Mutations in a minibinder against phosphoglycerate mutase

The target was phosphoglycerate mutase from Bacilli: METVLFMIRHAQSPFVFGKERTRKLSEQGEHDAKAITEIMRKVKVDIIVSSPYSRAIQTIENIAIEKRLKMQFFEELKERPIKGEYKLPKKDLLKAIKKSYDDKDYCLPGGETMRQAQERALPVISQLLNEYKGKNIIIGTHGNIMTIIMNYFDQQYGYKFWKGTSKPDIYKLSFNENKLSDVERLWEPTHFTQD

The starting design was an 85-residue minibinder: MTEEERERSIEIIEAIIKMYKAGELSIDEVVELFSKMTKKQRDMFQMMAISMLVGGVDEFGEYDEEEVEKLSEENKELLRRLDAI

Predicted complex (target, then binder):
């Protein structure tokens, strides 16, 4: 009996300092959210959960409306904070992100480590897998936390995987009991940036 | 810094930058206010000034050098005096 998680990374959302919880999708992000809805329309979905952050909600909320499902929210699915509120050159930031995937206990000052992120998010994933055995579950979330969750089940999902994902993105994760058995990407990016 | 102090600092910094953009504060006046702030407030100020003045910041609030070239000389001068660029 297979349980399926559809991990959906939110669509494009412009940076606004101090507004991480509330910043909304761009016009392009709204367009892409419609495409996400079209893809998921063809899929039987039993449960929809999300990070409570606006950009994650906006990306998947129309799926919930069309399927007449109430969305459940988990603070634990919020993005991994990379650093505190200070400037850092892009090269040094990317180097630190890469190091955090190599060392579970590393982060920049004011950030969250991979170990800390897994400790908060994996109990939610376990709860969903155990409570909804054999069901199809949408999870609205963010790039780093999605990768960190996937890394727990298969270590191939690290820095290079994270850099290769897009906004938005969809990964279909198939579980046999609590063991990840397959990963399929359902999104085809057109505005992908690898830097 | 408490969460309340942080949120208040963000409100004050945003207001200062908006007043500058509206021509209501000069570069010298902004720099004077900035100089009276704590280190953590100045860090936030730098990030907010970059994100509010540079049109092409990325998801981390970082700018591309090409976007800095598009700034007015006045905005470049402010950012340099804030040690933001």
């Amino acid at each position: 009996m297979e349980t399926v998680l559809f991990m959906i990374r939110h669509a494009q959302s412009p940076f606004v300092f101090g507004k991480e919880r509330t910043r909304k999708l761009s016009e392009q992000g709204e367009h892409d959210a419609k495409a996400i809805t079209e893809i998921m329309r063809k899929v039987k979905v039993d449960i929809i959960v999300s990070s409570p952050y606006s950009r994650a909600i906006q990306t998947i909320e129309n799926i919930a409306i069309e399927k007449r499902l109430k969305m459940q929210f988990f603070e634990e699915l919020k993005e991994r904070p990379i650093k505190g509120e200070y400037k850092l050159p892009k090269k040094d930031l990317l180097k630190a992100i890469k190091k955090s995937y190599d060392d579970k206990d590393y982060c920049l000052p004011g950030g969250e480590t991979m170990r800390q992120a897994q400790e908060r998010a994996l109990p939610v994933i376990s709860q969903l897998l155990n409570e909804y055995k054999g069901k199809n579950i949408i999870i609205g979330t963010h790039g780093n936390i999605m990768t960190i969750i996937m890394n727990y089940f298969d270590q191939q999902y690290g820095y290079k995987f994270w850099k290769g994902t897009s906004k938005p993105d969809i990964y279909k994760l198939s579980f046999n009991e609590n063991k990840l058995s397959d990963v399929e990407r359902l999104w085809e990016p057109t505005h992908f940036t690898q830097d | 810094m408490t969460e309340e102090e942080r949120e208040r600092s963000i409100e004050i910094i945003e207001a200062i930058i908006k007043m500058y953009k509206a021509g209501e504060l000069s570069i010298d006046e902004v720099v004077e206010l900035f100089s009276k702030m704590t280190k953590k407030q100045r860090d936030m100020f730098q990030m907010m000034a970059i994100s509010m003045l540079v049109g092409g910041v990325d998801e981390f609030g970082e700018y591309d050098e090409e976007e800095v070239e598009k700034l007015s000389e006045e905005n470049k001068e402010l950012l340099r005096r804030l040690d933001a660029i």

The site included a target loop bearing Phe15 and Phe17, a second loop running from Ile82 to Pro89, the helix that follows it, and the nearby basic residues Arg9, Arg23 and Lys167. The binder met these with helix 1, helix 3, the loop after helix 3 and its C-terminal end. All structures and changes in binding described here came from computation, and none from experiment. Each variant was built on and compared with the incumbent, the best design up to that point.

1. The first variant combined p.Glu59Met and p.Ala84Arg. Binder Glu59, in the loop after helix 3, formed salt bridges with target Arg9 and Lys167, while Ala84, near the C-terminus, only grazed target Lys87. The variant underperformed heavily in silico. Neither new side chain kept a steady target contact. Losing an acid from a basic patch was a plausible cause, although the two mutations were not separated.

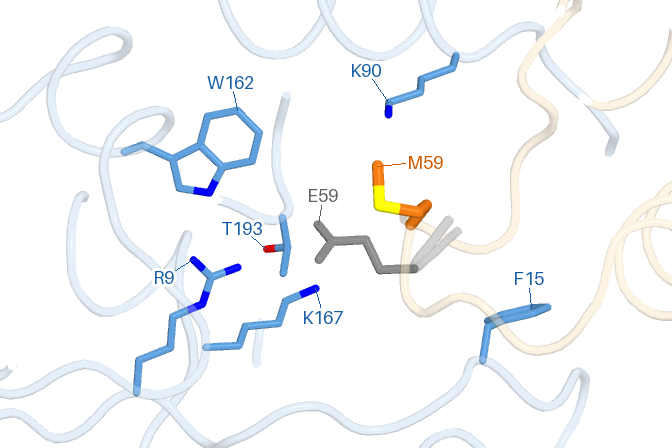
The p.Glu59Met site, with the old side chain in gray, the new one in orange and target residues, including Arg9 and Lys167, in blue. In every panel, a dashed line is a polar contact in that particular model; the text counts only contacts that most of the models share.

2. The mutation p.Met47Glu altered a helix 3 residue that rested against target Phe17, Glu85, Tyr86 and Lys87. In silico, it underperformed. Glu47 kept Phe17 and Tyr86, paired with target Lys83 and hydrogen-bonded to the Tyr86 backbone. Binder Glu62 also paired with Lys83 and lost its bond to the target Lys90 backbone. The new polar contacts may not have repaid this rearrangement and the reduced packing.

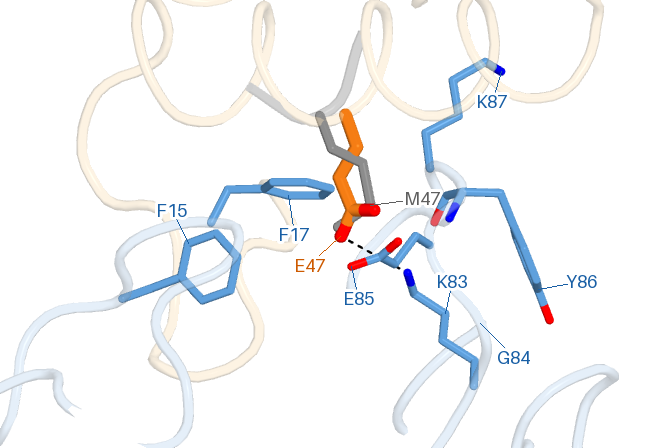
The p.Met47Glu site with target Phe17 and Lys83 through Lys87.

3. Binder Asp83, in the C-terminal loop, made a backbone hydrogen bond to target Lys87 before p.Asp83Trp. This variant underperformed by a wide margin in silico. Trp83 scarcely reached Lys87, binder Ile10 lost target Phe17, and binder Ser51 gained a bond to the Phe17 backbone. Such distant changes suggested that the bulky ring had shifted the binder's seating.

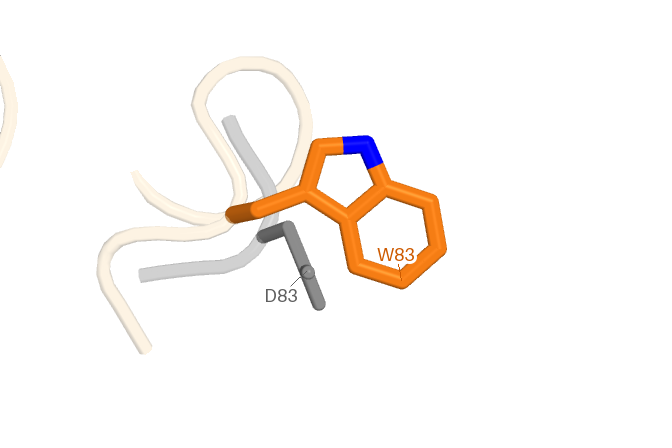
The p.Asp83Trp site, with no target residue near enough to draw.

4. With p.Ser51Asp, an acid replaced a small helix 3 residue lying against target Phe15. The incumbent outperformed it in silico. Asp51 touched both Phe15 and Phe17 and hydrogen-bonded to the Phe17 backbone. The cost of stripping water from a carboxylate beside aromatic rings probably outweighed that bond.

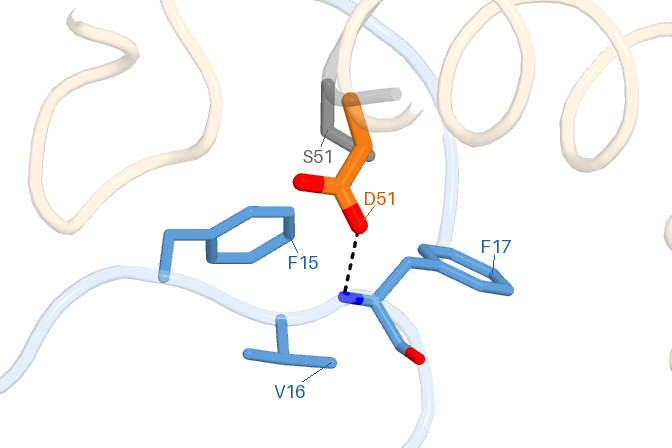
The p.Ser51Asp site with target Phe15, Val16 and Phe17.

5. The mutations p.Glu59Pro and p.Phe60Thr changed neighbouring loop residues, the acid paired with target Arg9 and Lys167 and the ring nestled against target Leu93, Ile97 and Trp162. The pair underperformed severely in silico. Pro59 lay against target Phe15, and Thr60 made a backbone hydrogen bond to target Lys83. Salt bridges and hydrophobic packing vanished together, so either loss could have mattered.

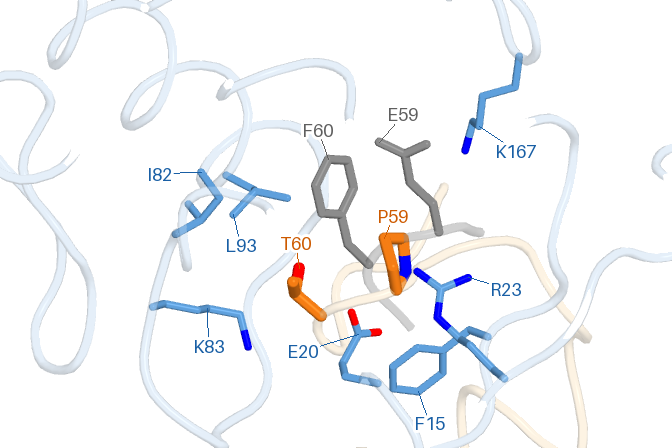
The p.Glu59Pro and p.Phe60Thr sites with target Phe15, Arg23, Lys83, Leu93 and Lys167.

6. Next came p.Arg6Ile with p.Gly61Asp. Binder Arg6, on helix 1, formed a salt bridge with target Glu85, and loop residue Gly61 brushed target Phe15. In silico the variant underperformed badly. Its position on the target was too uncertain for contacts to be assigned. The missing charge pair or a side chain crowding the glycine position might have been responsible.

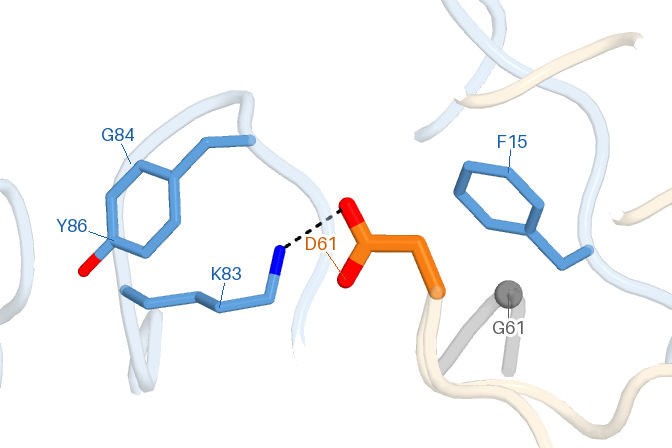
The p.Gly61Asp site with target Phe15, Lys83, Gly84 and Tyr86.

7. This variant carried p.Gln46Ile, at a helix 3 residue lying along target Lys87, and p.Glu59Ser, at the partner of target Arg9 and Lys167. It underperformed the incumbent in silico. Ile46 made only glancing contact with Lys87, as did Ser59 with target Phe15, Arg23 and Asp195, while binder Met47 gained Phe15. The result again fitted a need for an acid at 59, without isolating it.

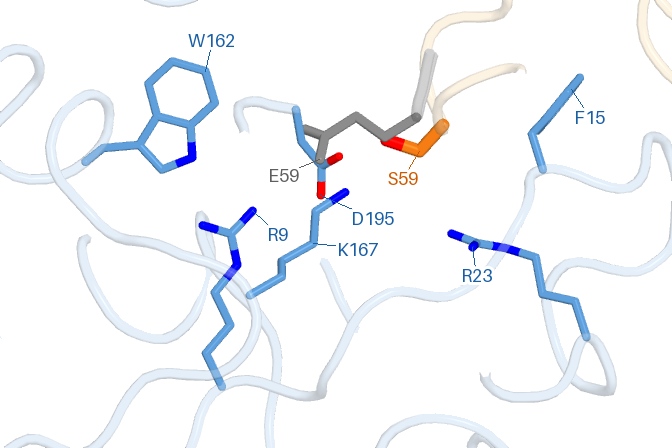
The p.Glu59Ser site with target Arg9, Phe15, Arg23, Lys167 and Asp195.

8. On its own, p.Arg6Gln neutralized the binder residue paired with target Glu85. The result was underperformance in silico. Gln6 still hydrogen-bonded to Glu85, and binder Glu62 traded its bond to the target Lys90 backbone for contacts with target Lys83 and Leu88. A neutral hydrogen bond seemed a poor substitute for the salt bridge.

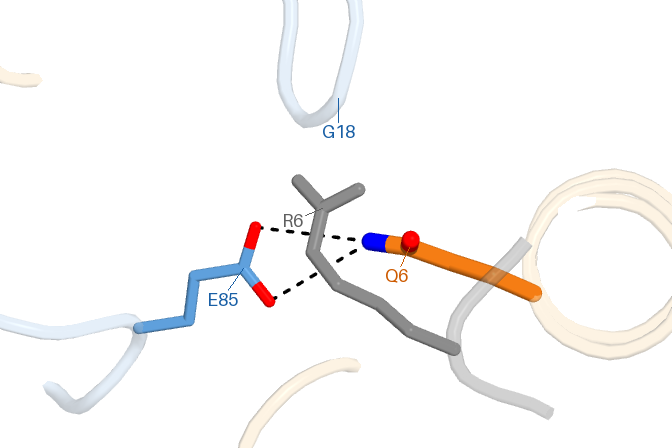
The p.Arg6Gln site with target Gly18 and Glu85.

9. The single mutation p.Phe60Asp replaced the binder ring that met target Leu93, Ile97 and Trp162. It underperformed in silico. Asp60 retained only Leu93. Binder Glu59 moved from target Arg9 toward Arg23 and Ser13, and binder Glu62 lost its bond to the target Lys90 backbone. A short, charged side chain probably suited this greasy surface poorly and unsettled the loop.

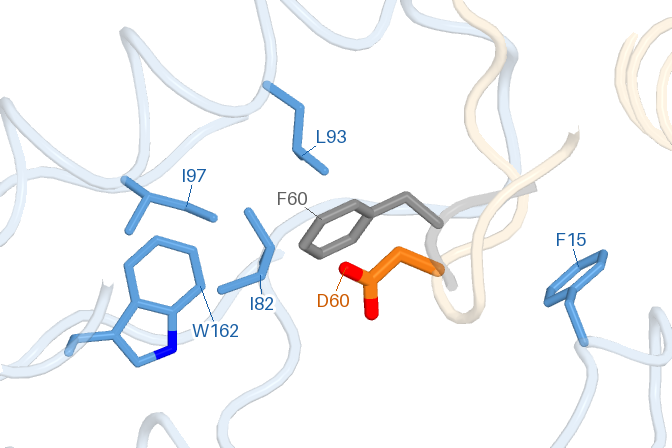
The p.Phe60Asp site with target Ile82, Leu93, Ile97 and Trp162.

10. The mutation p.Glu62Ala shortened a loop residue that lay against target Lys90 and hydrogen-bonded to its backbone. This variant outperformed the incumbent in silico and took its place. Ala62 sat against target Lys90 and Leu93, binder Tyr63 gained target Leu88 and Pro89, and binder Glu59 added a backbone bond to target Arg23. Binder Phe60 left target Ile97 and Trp162, which suggested those partners were dispensable. The small methyl group likely let the loop settle closer to the target.

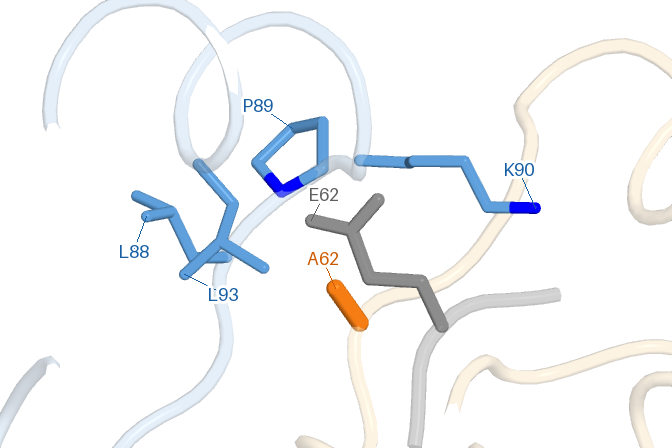
The p.Glu62Ala site with target Leu88, Pro89, Lys90 and Leu93.

11. Two residues changed in p.Glu65Leu with p.Asp83Gln. Binder Glu65, on helix 4, formed a salt bridge with target Lys91, and Asp83 had its backbone bond to target Lys87. The variant matched the incumbent in silico and was not kept. Leu65 had no lasting contact, Gln83 only skimmed Lys87, and binder Met47 lost Lys87. These polar contacts apparently contributed little, so the lost bond alone was unlikely to explain variant 3.

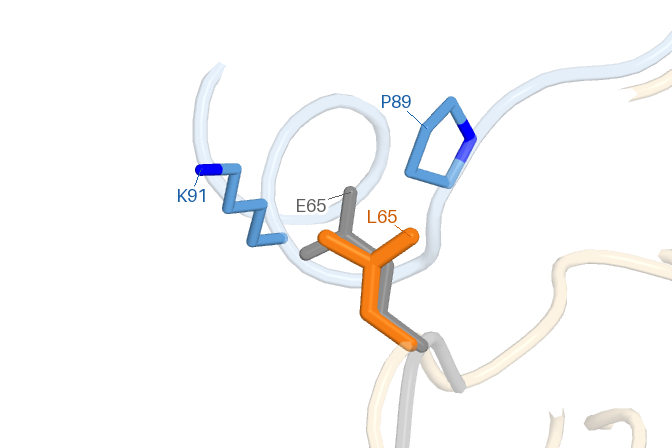
The p.Glu65Leu site with target Pro89 and Lys91.

12. Here p.Met47Glu was joined by p.Gly55Pro. Binder Met47 touched target Phe17 and Glu85 through Lys87, whereas loop residue Gly55 had no steady partner. In silico the pair outperformed the incumbent, and both mutations were carried forward. Glu47 lay against Phe17, Tyr86 and Lys87, paired with target Lys83 and bonded to the Tyr86 backbone. Binder Met44, Glu65 and Ala84 gained contacts with target Glu85, Pro89 and Lys87, respectively. Pro55 stayed clear of the target but may have stiffened the loop. Unlike in variant 2, there was also no binder Glu62 to compete for Lys83, so the gain could not be credited to either mutation alone.

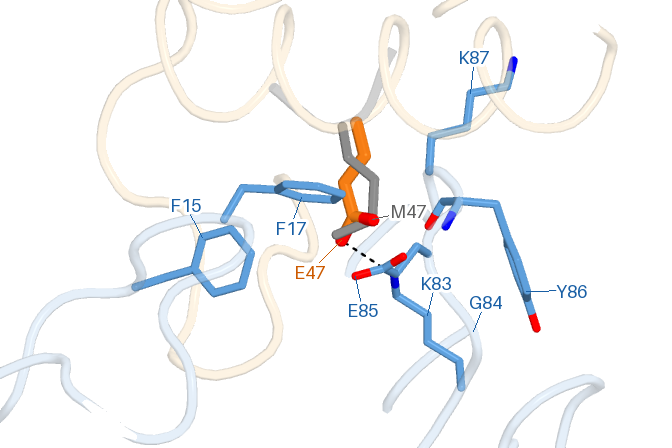
The p.Met47Glu site with target Phe15, Phe17 and Lys83 through Lys87.

13. The pairing of p.Gly61Ile and p.Ala84Tyr enlarged two small binder residues, one skimming target Phe15 and the other backbone-bonded to target Lys87. It underperformed steeply in silico. Ile61 leaned on Phe15 and made a backbone bond to target Lys83, and Tyr84 kept its bond and added packing against Lys87. However, binder Met44 and Gln46 lost their packing on target Glu85 and Lys87, and binder Glu47 switched its hydrogen bond from the Tyr86 backbone to that of Lys87. Added bulk may have displaced helix 3.

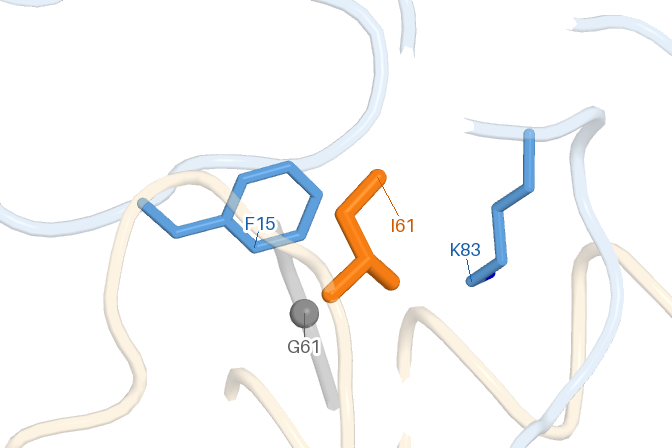
The p.Gly61Ile site with target Phe15 and Lys83.

14. In helix 3, p.Glu47Leu removed the partner of target Lys83 and the Tyr86 backbone, and p.Met48Leu altered a neighbour of target Phe17. This combination underperformed in silico. Both leucines touched Phe17, and Leu47 also met target Glu85 and Tyr86, but the polar bonds at 47 were gone, as were the Met44 and Ala84 contacts gained in variant 12. In this background, packing alone seemed insufficient at 47, though Leu48 may have contributed.

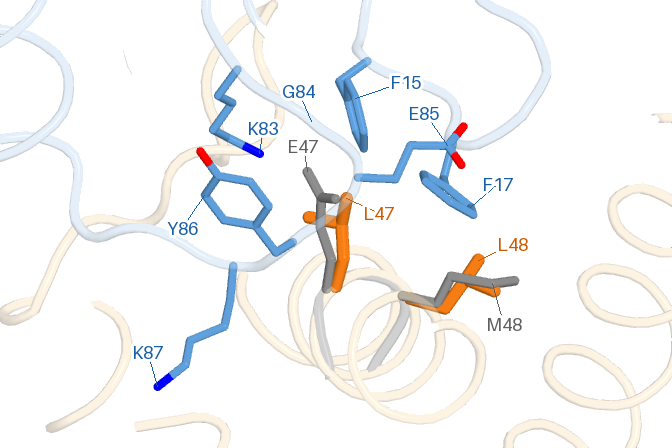
The p.Glu47Leu and p.Met48Leu sites with target Phe17, Lys83, Glu85 and Tyr86.

15. The mutation p.Ala84Lys lengthened a binder residue whose backbone bonded to target Lys87. Performance in silico was essentially unchanged, and the incumbent stayed. Lys84 made no steady contact, while binder Asp83 exchanged its backbone bond to Lys87 for a salt bridge and binder Tyr63 gained Lys87. The C-terminus appeared able to rearrange at little cost.

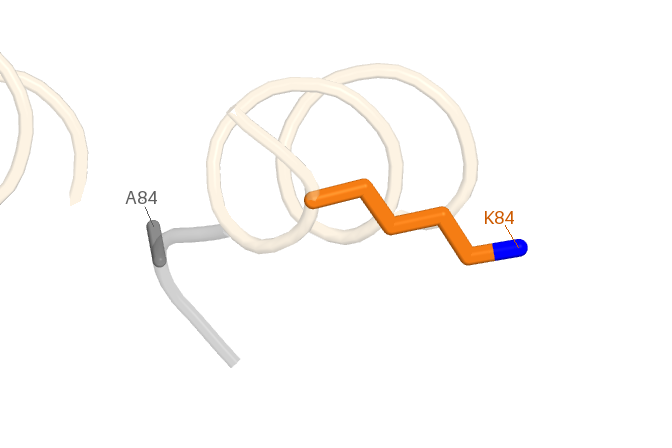
The p.Ala84Lys site, with the old binder overlaid on the new pose and no target residue close enough to draw.

16. The mutations p.Glu47Met and p.Phe60Tyr changed the acid paired with target Lys83 and the ring that now rested on target Ile82 and Leu93. The variant underperformed in silico. Met47 touched target Phe17, Glu85 and Tyr86 without the polar bonds. Tyr60 kept its packing and hydrogen-bonded to target Glu79 and Asn144, but binder Met44, Ile50 and Glu65 each lost packing. Losing Glu47 was a plausible cause, as in variant 14, although a cost from the tyrosine hydroxyl could not be excluded.

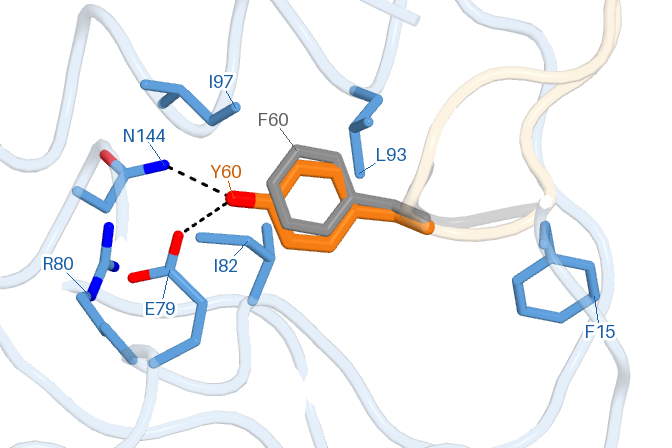
The p.Phe60Tyr site with target Glu79, Ile82, Leu93 and Asn144.

The best design was variant 12, carrying p.Met47Glu, p.Gly55Pro and p.Glu62Ala. It far outperformed the starting design in silico, and its interface was predicted with confidence.

Its sequence was: MTEEERERSIEIIEAIIKMYKAGELSIDEVVELFSKMTKKQRDMFQEMAISMLVPGVDEFGAYDEEEVEKLSEENKELLRRLDAI

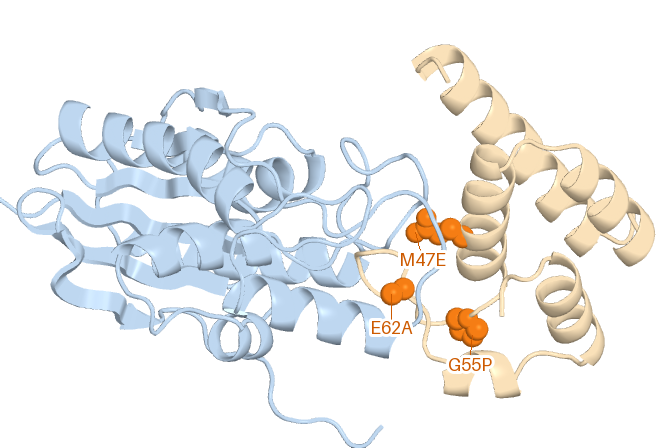
The whole final complex, with the target in pale blue, the binder in pale orange and side chains that differ from the start as orange spheres.

The predictions favored a binder that covered target Phe15 and Phe17 with largely uncharged side chains, here Ile10, Met44, Met48, Ser51 and Val57, and placed charges opposite their complements. Binder Arg6 met target Glu85, and binder Glu59 met target Arg9 and Lys167, despite lying near target Glu79. Binder Glu47, reaching target Lys83 and the Tyr86 backbone, was favored only in designs that also had Pro55 and Ala62. In the binder loop, the preferred arrangement put Phe60 against target Ile82 and Leu93, a small Ala62 against target Lys90 and Leu93, and Tyr63 along target Leu88 to Lys90, with backbone hydrogen bonds.

The predictions disfavored an acid at binder position 51 or 60, a neutral residue at 6, and tryptophan at 83. Replacing Glu59 or Gly61 also looked costly, though each was only ever changed alongside another residue. Positions 65, 83 and 84 accepted some substitutions without predicted gain, and new hydrogen bonds by themselves were no guide to better modelled binding.